Side-chain replacements in a nanobody against RecX

The target is RecX from Pasteurellaceae, a bacterial regulator of the recombination protein RecA.

Target sequence: MSGKNWQSDRRFTENYLHYRSQKGYGLNRIKQELFQLKGISSEIVEDVLAEMDIDWFEIAHSVLRKKFPHYAQEQDFKMKQKIWRYMLSHGFQSEEFADLVGSGENEFY

Starting nanobody: QVQLQESGGGLVQAGGSLRLSCAASGNIDEIFLMGWYRQAPGKEREFVAAILTNGVAAYADSVKGRFTISRDNAKNTVYLQMNSLKPEDTAVYYCASGPRDYWGQGTQVTVSS

Backbone model:
């Protein structure tokens, strides 16, 4: 990797992370997007993240409150599955939201 | 929905310059990234350049130093200044918004030797 191109990739990656996280996307989605765009590796993304202060838990919780305002009282299995699919497809990891939503399984349904 | 309209393609001598434009319209509030891709006959579409709303840009290695992407946020328009053009830059150039969310129709750039 050329030294100058590497430095510009890091600056681009930092700004991309900032914009996408503020729009409610999780790290897994952002890594996929950056790799598809220009081949920016997960290692570059992690190196850049080490210099940033992004709270992925708070972003995930903010998305839940905004998109699914009743998520904490949700008992319907199909609705819980919809929430899980949404959060995972937006790049959040299960540990970032699972305690707030619960599993997509419900033995009491 | 976002509509993208490219313009500025054409025929140019090797070593020459062209400036491409891409105007975005429609539901533009969701646009944070605009960029250019190109596709030569028989090849896959490849990344050329992209620019964030704050002006930070990324370039493919093959065009860095020769191409400059810029943005006019008031007009929702992105420009690609292409200098020192080579025959291998010949392709259909596509504007895209977001990471591959919307695409323009493409504009032909042909660089003759």
């Amino acid at each position: 990797m050329s030294g100058k191109n590497w430095q510009s990739d890091r600056r681009f990656t930092e700004n991309y992370l900032h914009y996408r996280s503020q729009k409610g996307y999780g790290l897994n989605r952002i890594k996929q997007e950056l790799f598809q765009l220009k081949g920016i590796s997960s290692e570059i993304v992690e190196d850049v993240l080490a210099e940033m202060d992004i709270d992925w838990f708070e972003i995930a919780h903010s998305v839940l409150r905004k998109k699914f305002p009743h998520y904490a009282q949700e008992q319907d299995f199909k609705m819980k599955q919809k929430i899980w699919r949404y959060m995972l497809s937006h790049g959040f990891q299960s540990e970032e939201f699972a305690d707030l939503v619960g599993s997509g399984e419900n033995e009491f349904y | 929905q976002v509509q993208l309209q490219e313009s500025g393609g054409g025929l140019v001598q090797a070593g020459g310059s062209l400036r491409l434009s891409c105007a975005a319209s429609g539901n533009i509030d969701e646009i944070f990234l605009m960029g250019w891709y190109r596709q030569a006959p028989g090849k896959e579409r490849e990344f050329v350049a992209a620019i964030l709303t704050n002006g930070v840009a990324a370039y493919a290695d093959s065009v860095k130093g020769r191409f400059t992407i810029s943005r006019d946020n008031a007009k929702n328009t992105v420009y690609l200044q292409m200098n020192s053009l080579k025959p291998e830059d010949t392709a259909v150039y596509y504007c895209a918004s977001g990471p591959r969310d919307y695409w323009g129709q493409g504009t032909q750039v042909t660089v003759s030797s």

The site is mostly helical. It includes the target's aromatic F12, Y16 and Y19, the aliphatic L37, polar residues such as D9, N15, R20 and E33, and K38 in a loop. Both chains are numbered sequentially, without an antibody numbering scheme. All structures and binding effects here come from computation, not experiment.

Problem. The first mutant combines L52F in CDR2 with P99E in CDR3. The binder's L52 rests against the target's F12, N15, Y16 and Y19, and its P99 against E33. Is this predicted to improve on the starting design?

Solution. No, it is a predicted step backward. F52 keeps the same neighbors and E99 forms a salt bridge with the target's R20, but the binder's Y59 and K64 lose hydrogen bonds to K38 and S8. The new ion pair may not repay those losses, though neither replacement can be blamed separately.

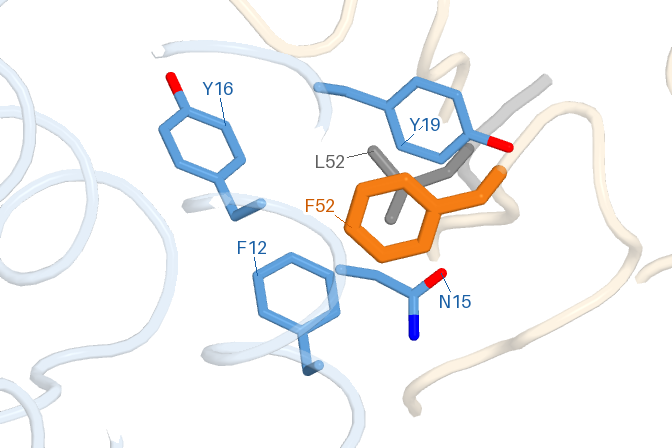
L52F beside the target's F12, N15, Y16 and Y19, with the old side chain gray, the new one orange and target residues blue. These views use one predicted model apiece and draw its polar contacts as dashes; the discussion ignores those that don't recur across predictions.

Problem. The binder's L33, in CDR1, touches the target's F12 and L37, while A58, in CDR2, touches F12 and K38. Could L33V with A58S cost the starting design some grip?

Solution. No, the predicted grip tightens, and this mutant becomes the current lead. V33 sits against Y16 and L37. S58 stays against F12 and hydrogen-bonds to D9 and K38. The binder's A50 now reaches F12, and its framework Y37 bonds to the backbone of the target's L37. A shorter side chain may allow closer seating while the hydroxyl satisfies polar neighbors, but the credit belongs to the pair.

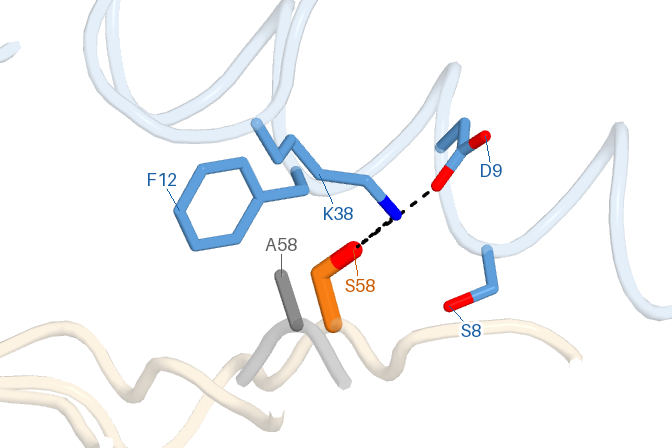
A58S with the target's S8, D9, F12 and K38.

Problem. The current lead's S58 bonds to the target's D9 and K38 and lies against F12. Does S58W weaken the interaction?

Solution. Yes, the predicted weakening is large, and no reliable binding arrangement emerges. Tryptophan probably cannot fit this space, and it gives up the hydroxyl.

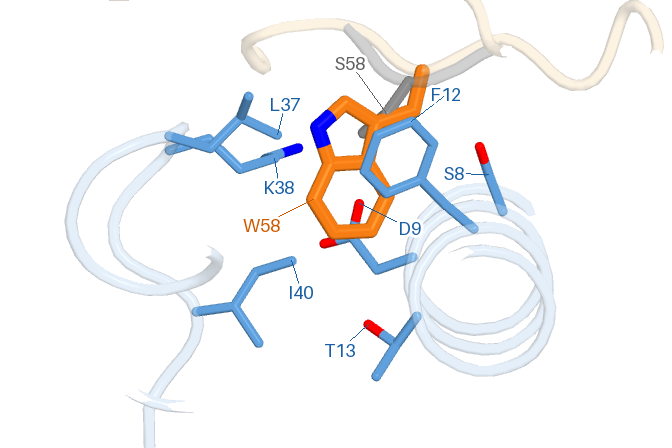
S58W laid onto the earlier design's pose, with the target's S8, D9, F12, T13, L37, K38 and I40.

Problem. The binder's F32, in CDR1, leans on the target's Y16 and R20. Is F32P bad news for binding?

Solution. Yes, the prediction is bad news. P32 touches Y16, Y19 and R20, but the binder's S58 and Y59 lose hydrogen bonds to D9 and K38, and its F47 leaves L37. Removing the broad aromatic ring, or constraining the loop, may shift the whole binding face.

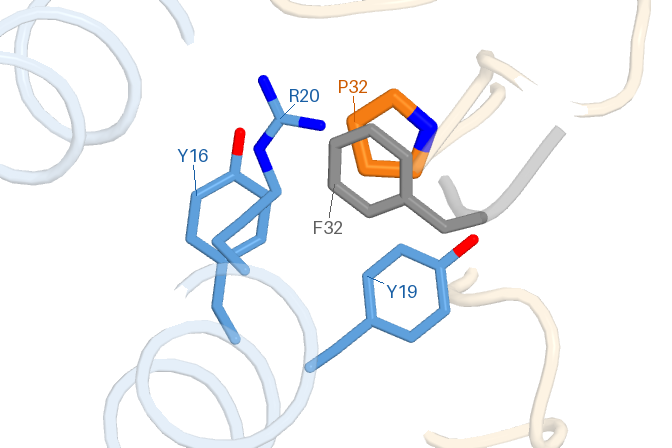
F32P with the target's Y16, Y19 and R20.

Problem. This mutant makes L52F alone, where the binder's leucine meets the target's F12, N15, Y16 and Y19. Would it bind less well than the current lead?

Solution. Yes, far less well by prediction, with no dependable placement on the target. The larger, rigid ring probably suits this hollow poorly. It did find a place in the first mutant, so the penalty seems to depend on the rest of the binder.

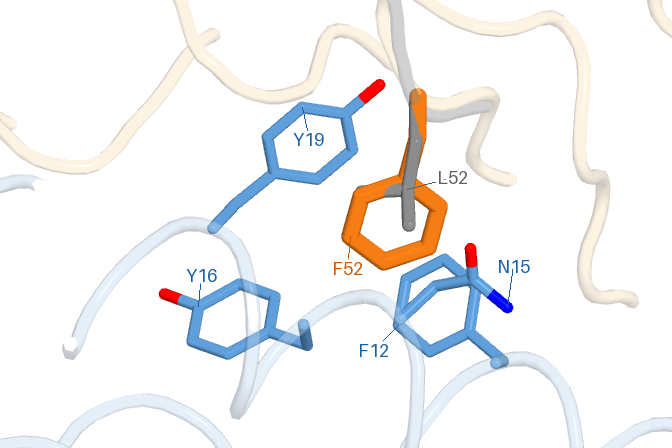
L52F laid onto the earlier design's pose, with the target's F12, N15, Y16 and Y19.

Problem. F32V changes the binder's contact with the target's Y16 and R20, while G98A changes a CDR3 residue with no steady partner. Is the pair predicted to improve on the current lead?

Solution. No, the computed result is a step backward. V32 touches Y16 and Y19, and A98 only grazes L37. As with F32P, the binder's F47 leaves L37 and Y59 loses its backbone bond to K38. The repetition suggests that the ring at 32 helps seat the binder, although G98A may contribute.

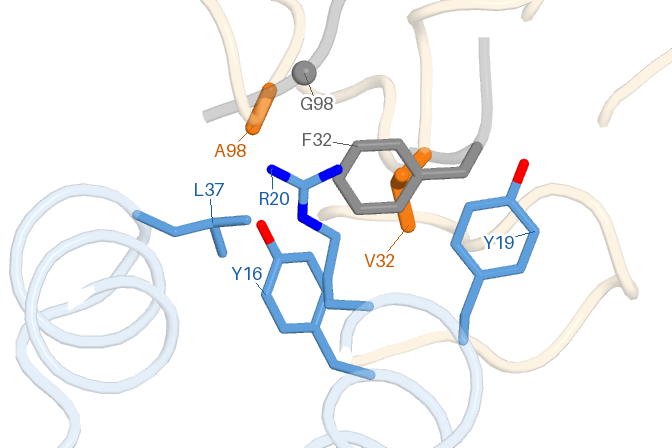
F32V and G98A with the target's Y16, Y19, R20 and L37.

Problem. In the current lead, S58 bonds to the target's D9 and K38, and P99 rests on E33 and L37. Could S58I with P99K cost some grip?

Solution. Yes, the modelled grip loosens. I58 touches D9, F12 and K38, but its side chain cannot hydrogen-bond. K99 lies near the target's R29, another positive charge, and the binder's R100 leaves Q36. Lost bonds and repulsion are both plausible causes.

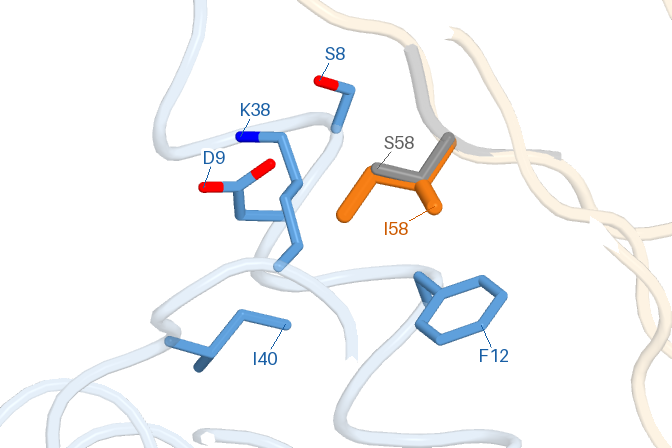
S58I with the target's S8, D9, F12, K38 and I40.

Problem. P99I alone replaces the binder's proline next to the target's E33 and L37. Does it weaken the interaction?

Solution. Yes, severely in the prediction, which finds no convincing complex. A bulkier, branched side chain may crowd the target or reshape CDR3.

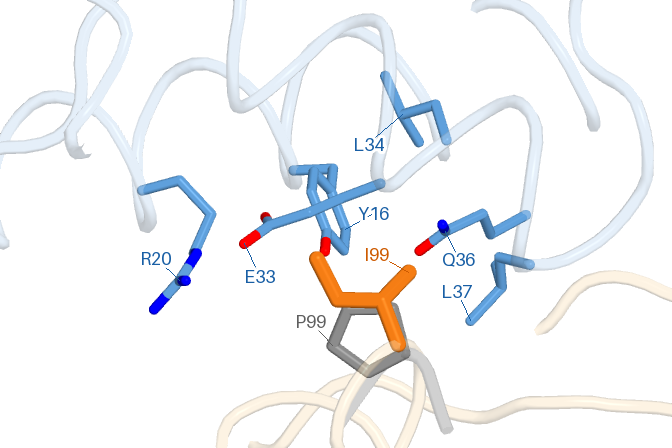
P99I laid onto the earlier design's pose, with the target's Y16, R20, E33, L34, Q36 and L37.

Problem. L52T puts a smaller, polar residue where the binder's leucine meets the target's F12, N15, Y16 and Y19. Is that bad news for binding?

Solution. Yes, the prediction is very bad news, with no trustworthy binding position. Threonine probably underfills this largely aromatic hollow. Together with L52F, this suggests a need for both leucine's shape and its nonpolar character.

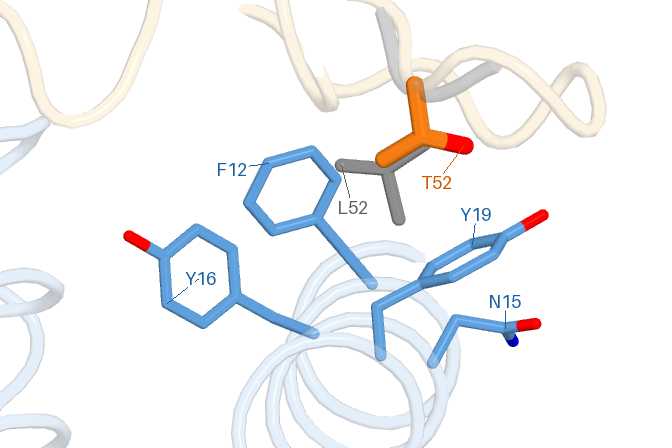
L52T laid onto the earlier design's pose, with the target's F12, N15, Y16 and Y19.

Problem. D101K reverses the charge of a binder CDR3 residue that has no steady contact with the target. Would this mutant bind less well than the current lead?

Solution. No, it is predicted to bind better and becomes the current lead, keeping L33V and A58S. K101 has no steady partner either. The binder's A50 gains contact with the target's L37, while R100 loses a hydrogen bond to the backbone of Q36. These contacts do not clearly explain the gain, which may reflect loop shape or longer-range electrostatics.

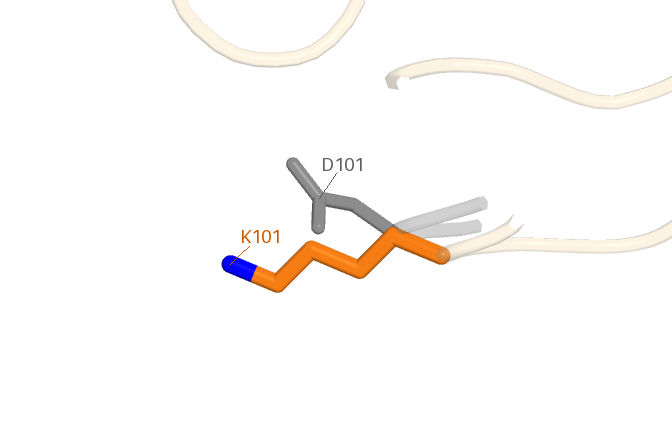
D101K, with no target residue close enough to be drawn.

Problem. In the current lead, T53 of CDR2 has no steady target contact, and P99 touches the target's E33 and L37. Is T53I with P99A predicted to be an improvement?

Solution. No, the two designs are predicted to be roughly equal, so the current lead stands. I53 reaches Y19, and A99 keeps only E33. The binder's R100 picks up L37 as A50 lets it go. Alanine's tolerance here suggests that compactness matters more at 99 than the proline ring itself.

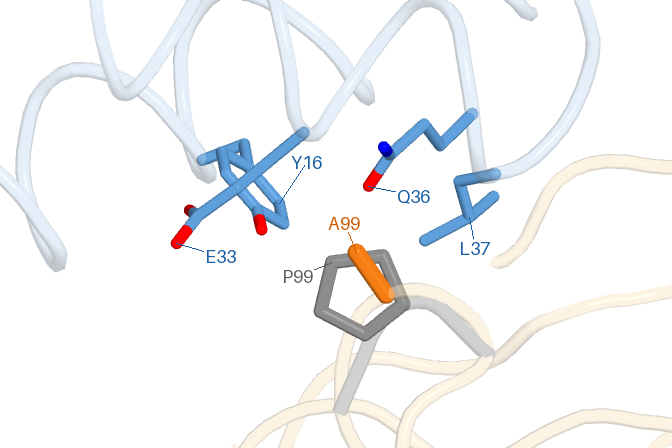
P99A with the target's Y16, E33, Q36 and L37.

Problem. Now T53I comes alone, replacing a binder threonine that has no steady partner. Could it cost some grip?

Solution. No, the predicted grip stays about as before, and the replacement is not kept. I53 again touches the target's Y19, perhaps too peripherally to matter. This also implies that P99A was close to neutral in the previous mutant.

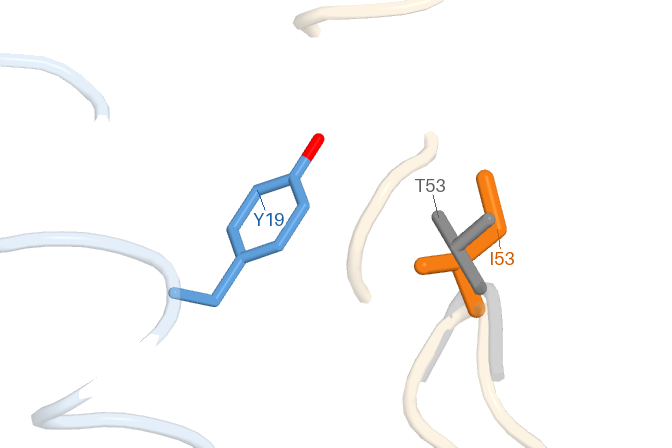
T53I with the target's Y19.

Problem. S58D changes the binder's link to the target's D9, F12 and K38, and P99G removes the ring beside E33 and L37. Does the pair weaken the interaction?

Solution. Yes, the predicted weakening is large, and the binder finds no reliable seat. Aspartate could attract K38 but would also face the negative D9, while glycine may leave CDR3 too flexible. Either or both could be responsible.

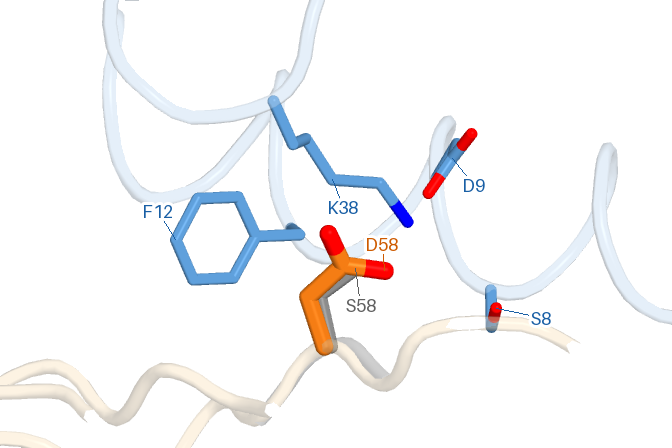
S58D laid onto the earlier design's pose, with the target's S8, D9, F12 and K38.

Problem. The binder's V33 touches the target's Y16 and L37, and its A50, in CDR2, touches F12 and L37. Is V33Y with A50I bad news for binding?

Solution. Yes, very bad news by prediction, since no credible complex results. Enlarging two residues that both face L37 probably overfills the space, though their separate effects are unknown.

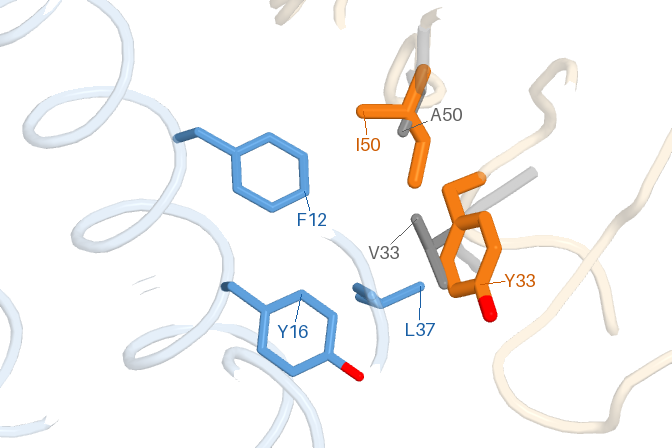
V33Y and A50I with the target's F12, Y16 and L37.

Problem. V33S alters the binder's contact with the target's Y16 and L37, and R100K its CDR3 contact with Q36. Would this mutant bind less well than the current lead?

Solution. Yes, it is expected to bind less well. S33 only brushes L37, and K100 has no steady partner. The binder's A50 and P99 also leave L37, and K64 loses its bond to N5. Serine may offer too little nonpolar surface, but the loss of arginine could matter too.

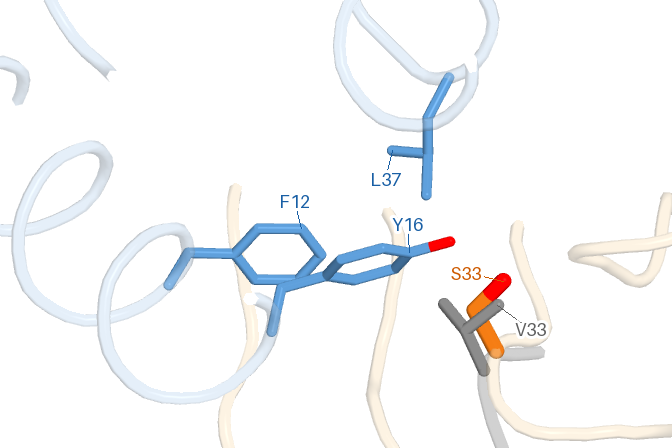
V33S with the target's F12, Y16 and L37.

Problem. The binder's A57, in CDR2, makes only glancing contact with the target's F12. Is A57K predicted to improve on the current lead?

Solution. No, it is a predicted step backward. K57 likewise just skims F12, and the binder's A50 loses contact with L37. The lysine gains no partner, but the contacts offer little further explanation.

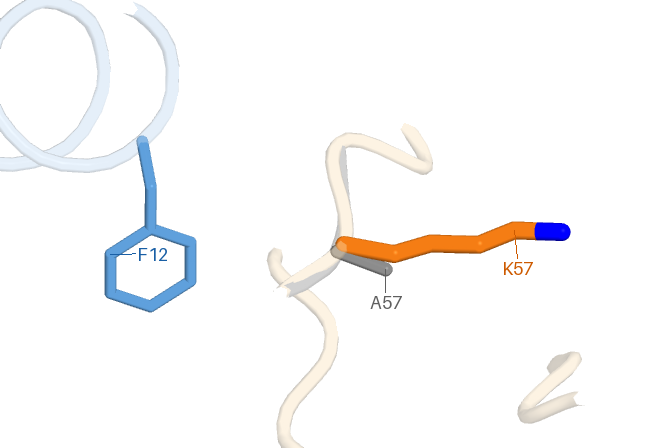
A57K with the target's F12.

The best design overall carries L33V, A58S and D101K. It is predicted to bind far better than the start, with moderate confidence in the modelled interface.

Final nanobody: QVQLQESGGGLVQAGGSLRLSCAASGNIDEIFVMGWYRQAPGKEREFVAAILTNGVASYADSVKGRFTISRDNAKNTVYLQMNSLKPEDTAVYYCASGPRKYWGQGTQVTVSS

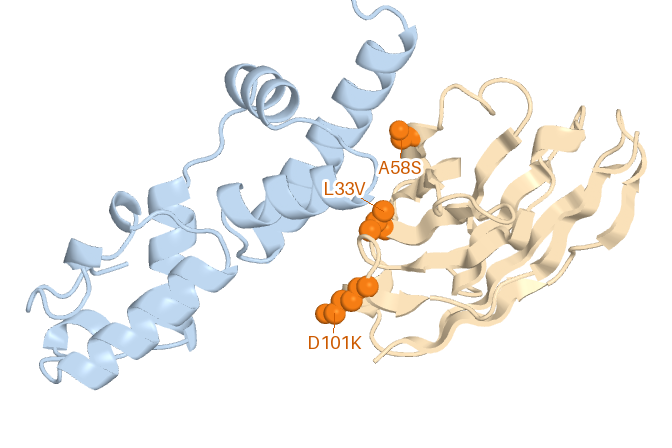
The whole final complex, with the target pale blue, the binder pale orange and side chains that differ from the start as orange spheres.

The predictions favor a closely fitted nonpolar surface over the target's F12, Y16 and L37. On the binder, that means leucine at 52, phenylalanine at 32, and modest side chains at 33 and 50, where valine and alanine serve. Position 99 appears to need something compact, such as proline or alanine.

Around this core, the models favor serine at 58, small enough to fit and able to bond to the target's D9 and K38. Further hydrogen bonds join the binder's Y37 to the backbone of L37, N54 to N15, Y59 to K38, and D61 and K64 to N5, while its D29 forms a salt bridge with K23. Lysine is preferred to aspartate at 101 for reasons that remain unclear, and position 53 accepts threonine or isoleucine.

The predictions discourage bulk at 58 and 99, enlarging 33 and 50 together, phenylalanine or threonine at 52, removing the aromatic ring at 32, and lysine at 57. Mutants that place a charge beside a like charge on the target also fare poorly, though always in company with another replacement.